The target is a type III secretion protein from Bradyrhizobium, possibly a single domain of it: MIEQLKLLLRLKELKEDRALRAVNSKRIEVSAALAELDRARSHVSDSERTLPEREDAIYEPIIGRVIDHDKIEETKGLLWQLESQHARLVDASERAVHVHARLERQLKDAVAAHRRSMKERDKYSILTDTIGDEVRGEAIYREEIEIDDMFSSRSRRP

The starting binder is a 119-residue nanobody: DVQLVESGGGLVQAGGSLRLSCAASGFTFSHEFMYWGRQAPGKGREWVSGITPSGSNKAYASSVKGRFTISRDNAKNTLYLQMNNLKPEDTALYYCAKDKGPFTLSLYWGQGTQVTVSS

This is the structural model for those sequences.
């Protein structure tokens, strides 16, 4: 009985350790996702701040000049490129928000699972200690009875 | 290293068609905006077309709209330009290009493929 209980306790300890490693692994993923979100937001901010200057640079060669159709088409292409680059940064930022939020929810779930596994392990740890104390107590009592029998009459023990 | 290698150019009569290809390597092709440009003799390089990483959005210069189609195959790391109803004024060295970065309009260019359209 006590050996089976010790085995079960070891299995609960292994389950708790696995749950803790899952929490630690998820914390790393969340930290990396937050760093990526911060980088993506910084890129959007830098793009927003510098967009007017970059747009002005596209128009500067043609402002105040006689404009032909080839120059107009070149300008349209550059503006499309500029707009598309900014849109890509905004999209990346939005995806990073969603990735971080999903990983935060997964971390919350992993923490809850670890908390449950700790409670389970603790229950079995207490039970194992209780049963172990009872077994040691019985062994000590038997030894005391044997000593008493060596100094006492056998009639006292029917 | 970034490599962009164009092919498919040649001599064709007015009204004809050609399909240009650009083999890309040295970067994650499916993450990049891609472009076609061209340079006619004695003129500067002009923008022709652009395409988003997924291929969902495309843009064209007015002079080629309705005649040229940009496309990409992200599984093959290849960019295409289908050119229909070709005109003598389409005669140029055609280049494949990608952005150098998100904060610059500077491009990496390929070596180009010659397209010559005769009357």

The site is a helical surface that includes target Trp80, Gln81, Ser84, Gln85, Arg88 and Leu89, with further residues between His43 and Ile58. It offers both nonpolar surfaces and hydrogen-bonding groups. Residues are numbered sequentially along each chain, without an antibody numbering scheme.

All structures and outcomes here are computed, and none has been tested by experiment. Each candidate is made from, and compared with, the parent sequence, meaning the best design so far.

## Candidate 1

Binder Ser106, in CDR3, has no steady contact with the target. What does S106E do?

Result: Predicted affinity is essentially unchanged, and the parent sequence stays. The glutamate only grazes target Gln81, which may explain why its charge matters little.

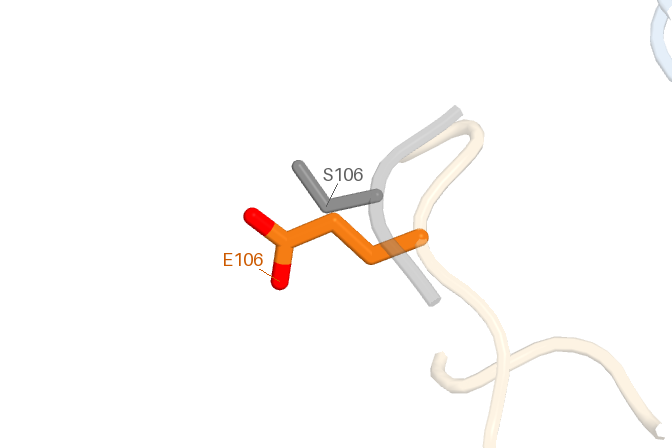
S106E, with the old side chain gray and the new one orange; target residues, blue in close-ups, are too distant to appear here. Only one of the repeated predictions is pictured each time, with dashes for its possible hydrogen bonds; the description keeps to bonds found in a majority of the models.

## Candidate 2

The backbone of CDR3 Gly101 hydrogen-bonds to target Gln85. How does G101S fare?

Result: It scores below the parent sequence, with no reliable binding pose. Glycine may allow a loop shape that serine cannot easily adopt.

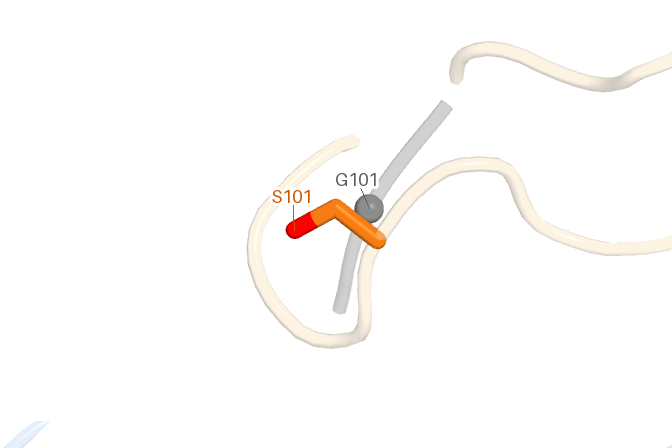
G101S, with no target residue near enough to draw.

## Candidate 3

CDR3 Phe103 rests against target His43, Asp46, Ser47 and Leu89. What follows from F103P?

Result: Predicted affinity falls, and the binder's placement becomes uncertain. Proline probably cannot cover the same surface as the aromatic ring, and it also constrains the backbone.

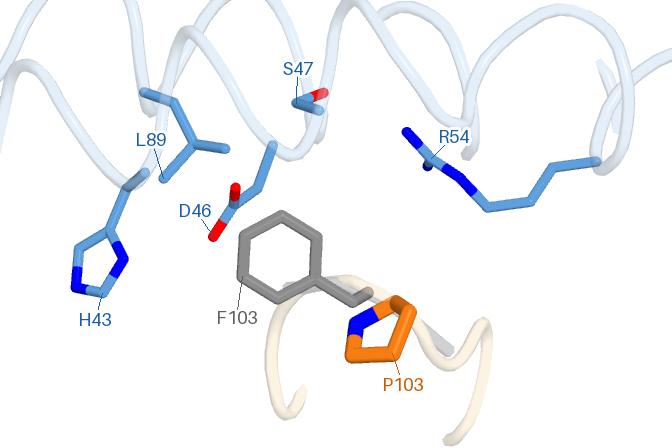
F103P beside target His43, Asp46, Ser47, Arg54 and Leu89.

## Candidate 4

CDR2 Gly50 lightly touches target Trp80. What is the effect of G50T?

Result: The candidate is less likely to bind, by the model, and has no dependable pose. A branched side chain may crowd the space around the tryptophan.

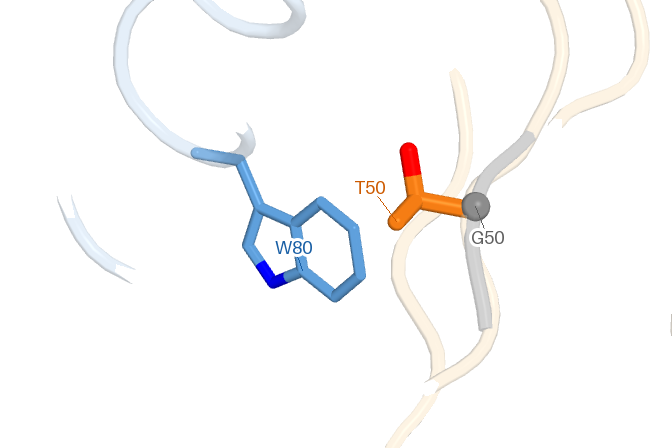
G50T overlaid on the parent pose, with target Trp80.

## Candidate 5

CDR3 Asp99 hydrogen-bonds to target Gln81 and Gln85 and lies against the latter. How does D99E compare?

Result: Predicted affinity decreases, and no clear pose emerges. Since the charge is conserved, the extra length probably misplaces the carboxylate relative to the two glutamines.

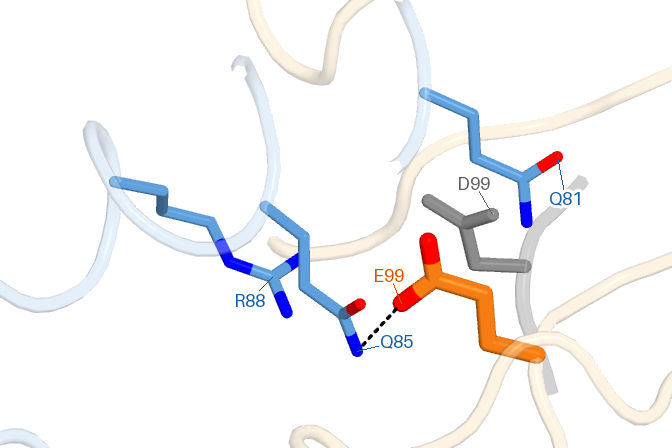
D99E with target Gln81, Gln85 and Arg88.

## Candidate 6

CDR3 Leu107 makes marginal contact with target Gln81. What happens with L107F?

Result: This mutation scores below the parent sequence. The complex cannot be modelled with confidence, and leucine's faint contact does not explain the loss.

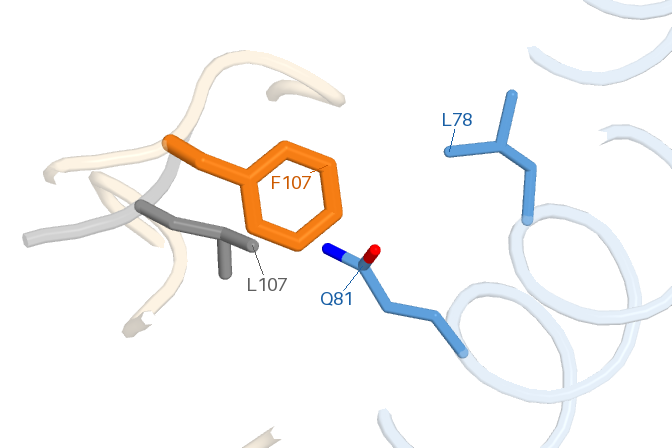
L107F near target Leu78 and Gln81.

## Candidate 7

In CDR1, Phe33 lies against target Trp80, Ser84 and Arg88, and Tyr35 against target Trp80 and Gln81. CDR2 Ile51 brushes the same tryptophan. How does F33M/Y35R/I51F score?

Result: The modelled interface deteriorates, leaving no trustworthy pose. Removing two rings beside target Trp80 could be responsible, but the three mutations cannot be separated.

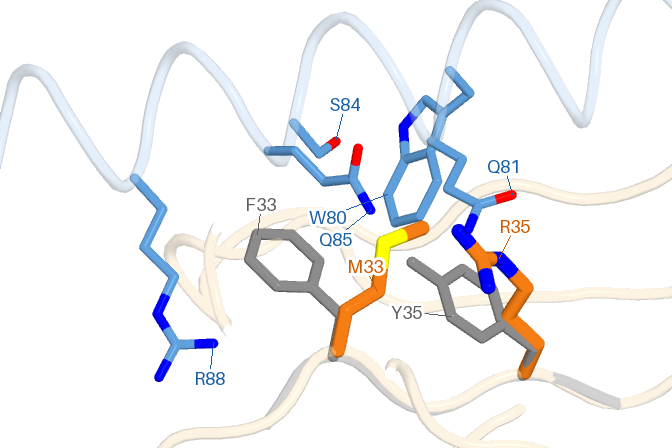
F33M and Y35R overlaid on the parent pose, with target Trp80, Gln81, Ser84, Gln85 and Arg88.

## Candidate 8

Binder Gly50 and Leu107 graze target Trp80 and Gln81 respectively, while binder Asp99 bonds to target Gln81 and Gln85. What does G50L/D99Q/L107Y do?

Result: Predicted affinity falls, and the pose is unresolved. Each position has already fared worse with a larger residue, so crowding at any of them is plausible.

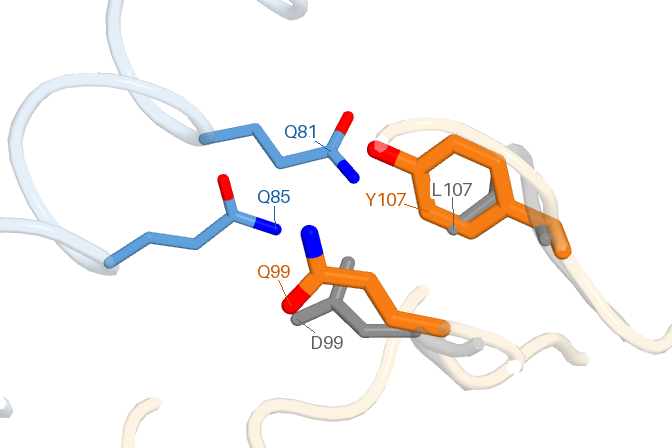
D99Q and L107Y overlaid on the parent pose, with target Gln81 and Gln85.

## Candidate 9

Binder Tyr35 contacts target Trp80 and Gln81, and CDR2 Pro53 has no steady partner. CDR3 Leu105 packs against target Ile58 and Gln81, its backbone bonding to the latter. How does Y35T/P53N/L105P fare?

Result: By the model, binding is less likely, and no pose is convincing. Proline lacks an amide hydrogen and may disrupt that backbone bond, though the other mutations could contribute.

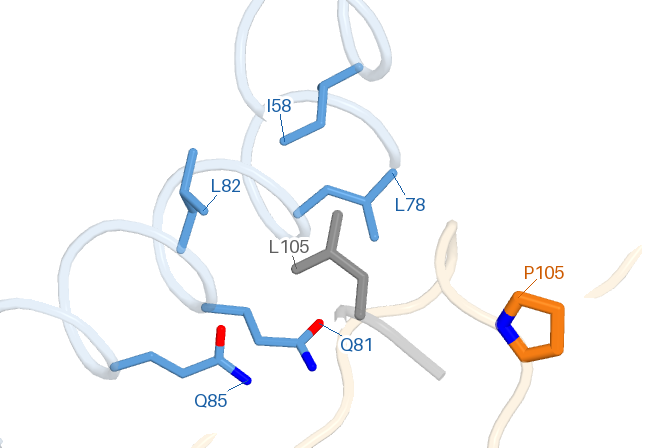
L105P overlaid on the parent pose, with target Ile58, Leu78, Gln81, Leu82 and Gln85.

## Candidate 10

CDR1 His31 bonds through its backbone to target Arg88. In CDR2, Pro53 has no lasting contact and Asn57 skims target Trp80. What comes of H31D/P53W/N57F?

Result: The candidate scores below the parent sequence and cannot be placed reliably. Two new aromatic side chains may be too bulky for CDR2, although neither is tested alone.

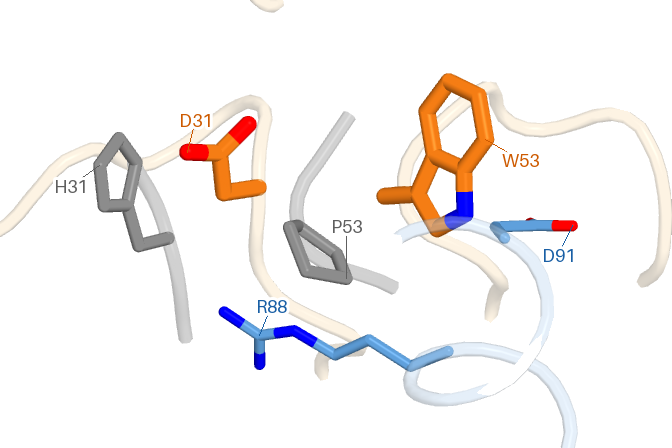
P53W and H31D with target Arg88 and Asp91.

## Candidate 11

Binder His31 has its backbone bond to target Arg88, CDR2 Thr52 grazes target Trp80, and binder Ser106 has no steady partner. What does H31D/T52N/S106E do?

Result: Predicted affinity rises sharply, and this becomes the parent sequence. Contacts at the mutated positions are unchanged, but binder Ser62 gains a hydrogen bond to target Lys76, and binder Leu105 reaches target Leu78. Aspartate may suit the nearby positive charge of target Arg88. S106E alone is neutral, but the contacts do not reveal which mutation drives so large a gain.

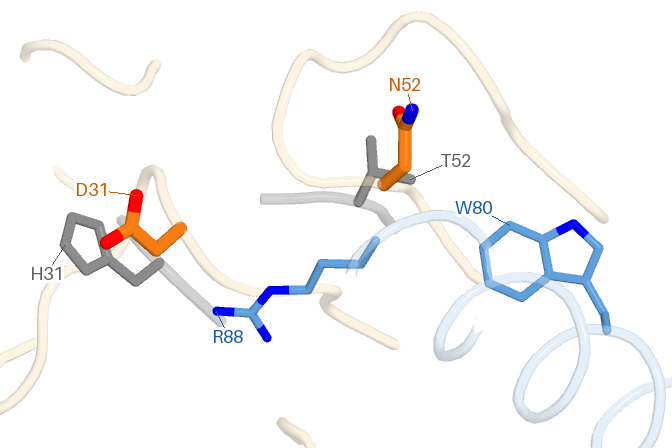
H31D and T52N with target Trp80 and Arg88.

## Candidate 12

Binder Ile51 and Asn52 brush target Trp80, and CDR3 Pro102 lightly touches target Gln85 and Leu89. How does I51Q/N52Y/P102F compare?

Result: Predicted affinity decreases. Binder Gln51 still only brushes the tryptophan, while the new tyrosine packs against target Trp80 and Ala87, and the new phenylalanine against target Arg88 and Leu89. However, binder Phe103 loses target His43. The added packing may come at the cost of loop shape.

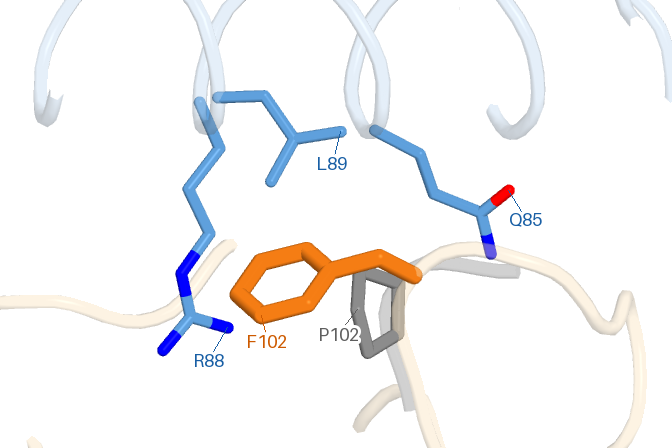
P102F with target Gln85, Arg88 and Leu89.

## Candidate 13

Binder Asp31 bonds through its backbone to target Arg88, and CDR2 Ala59 rests on target Trp80. Binder Leu105 contacts target Ile58, Leu78 and Gln81, with a backbone bond to the last. What follows from D31E/A59M/L105F?

Result: The modelled interface improves, and all three mutations carry forward. Binder Glu31 forms a salt bridge with target Arg95, the methionine stays on target Trp80, and binder Phe105 adds target Leu82 to leucine's contacts. Binder Glu32, Phe33 and Phe103 gain target Arg88, Ala87 and Arg54 respectively, though the contact with target His43 goes. Fuller nonpolar packing and the charge pair are both plausible contributors.

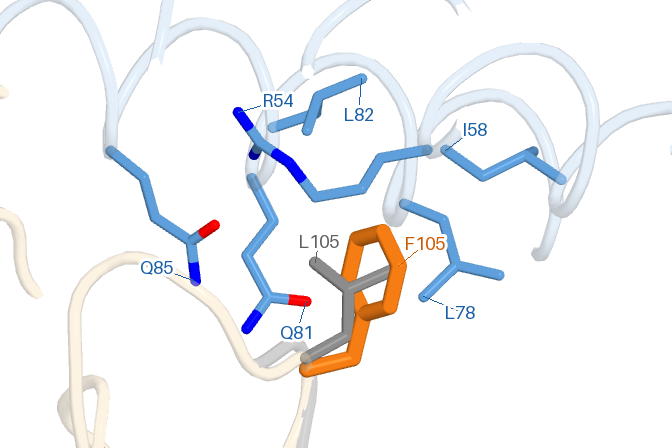
L105F among target Arg54, Ile58, Leu78, Gln81, Leu82 and Gln85.

## Candidate 14

Binder Tyr35 packs against target Trp80, which binder Gly50 and Asn57 only skim. What is the effect of Y35P/G50R/N57Q?

Result: Predicted affinity falls steeply, with no credible pose. Losing the tyrosine ring while putting arginine in glycine's place probably spoils the space that receives the tryptophan.

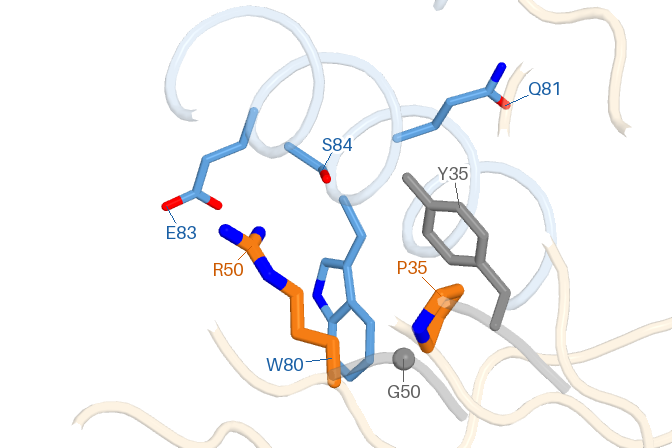
G50R and Y35P with target Trp80, Gln81, Glu83 and Ser84.

## Candidate 15

Binder Phe33 now contacts target Trp80, Ser84, Ala87 and Arg88. How does F33N fare?

Result: It scores above the parent sequence and replaces it. Binder Asn33 sits against target Ser84 and hydrogen-bonds to its backbone. Binder Glu31 trades its salt bridge for a backbone bond to target Arg88, binder Glu32 leaves that arginine, and binder Phe103 regains target His43. A compact polar side chain seems to suit the target serine better than a large ring does.

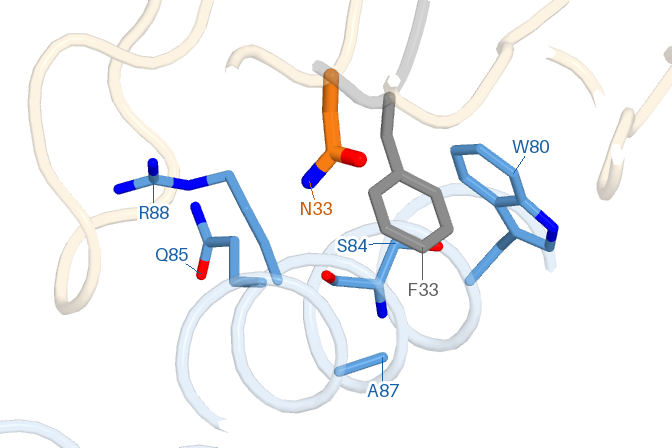
F33N with target Trp80, Ser84, Gln85, Ala87 and Arg88.

## Candidate 16

Binder Asn33 touches target Ser84 and bonds to its backbone. What happens with N33T?

Result: Predicted affinity holds about level, so asparagine stays. Threonine also hydrogen-bonds to target Ser84 and leans on target Trp80, suggesting that either small polar residue serves. Binder Glu31 and Glu32 gain salt bridges to target Arg95 and Arg88 respectively, without net benefit.

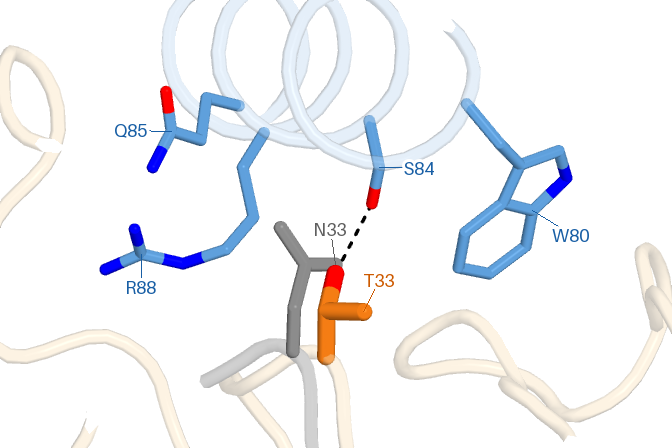
N33T with target Trp80, Ser84, Gln85 and Arg88.

## Candidate 17

Binder Gly50 grazes target Trp80, and binder Phe103 covers target His43, Asp46, Ser47 and Leu89. Binder Phe105 contacts target Ile58, Leu78, Gln81 and Leu82. What does G50I/F103H/F105I do?

Result: The candidate is far less likely to bind, by the model, and lacks a reliable pose. Crowding at binder position 50 would fit every earlier substitution there, and replacing both CDR3 phenylalanines may also cost packing.

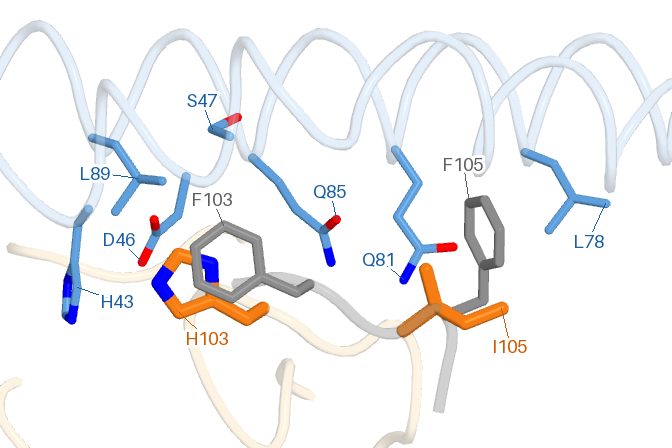
F103H and F105I overlaid on the parent pose, with target residues including His43, Leu78, Gln81 and Leu89.

## Candidate 18

Binder Glu31 bonds through its backbone to target Arg88, and CDR2 Lys58 brushes target Trp80. Binder Phe105 sits among target Ile58, Leu78, Gln81 and Leu82. How does E31D/K58T/F105L compare?

Result: It scores about the same, and the parent sequence is kept. All three positions retain their contacts. Leucine now reaches target Leu82 too, so an aromatic ring appears unnecessary at binder position 105.

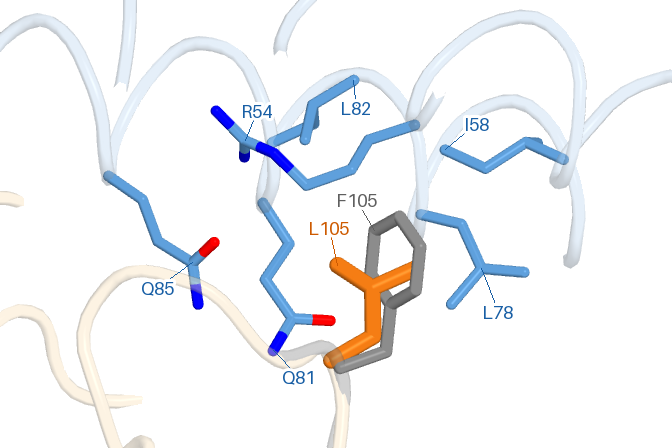
F105L among target Arg54, Ile58, Leu78, Gln81, Leu82 and Gln85.

## What the predictions favor

The best design overall is candidate 15: DVQLVESGGGLVQAGGSLRLSCAASGFTFSEENMYWGRQAPGKGREWVSGINPSGSNKMYASSVKGRFTISRDNAKNTLYLQMNNLKPEDTALYYCAKDKGPFTFELYWGQGTQVTVSS

It carries H31E/F33N/T52N/A59M/L105F/S106E and scores far above the starting binder, with a moderately confident predicted interface.

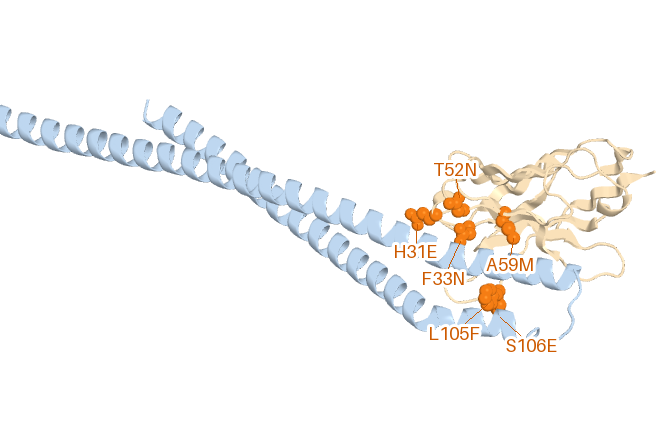
The final complex, with the target pale blue, the binder pale orange and side chains that differ from the start as orange spheres.

The predictions favor a CDR3 that combines hydrogen bonds with nonpolar packing. Binder Asp99 and the backbone at positions 101, 104 and 105 engage target Gln81 and Gln85. Binder Phe103 spans target His43 and Leu89, while phenylalanine or leucine at binder position 105 covers target Ile58, Leu78 and Leu82.

Around target Trp80, the favored binder arrangement is Tyr35, Asn57 and Met59, with Gly50 apparently leaving room. Binder position 33 does best with a small hydrogen-bonding partner for target Ser84, either asparagine or threonine. Either acidic residue is accepted at binder position 31, and framework Trp47 and Ser62 extend the interface to target Gly77 and Glu73.

In the binder, the predictions argue against lengthening Asp99, replacing Gly50 or Gly101, enlarging Leu107 or introducing proline at contact positions. Replacing Tyr35 also looks unfavorable, though it is tested only in combinations. Extra contacts and salt bridges do not by themselves ensure higher predicted affinity.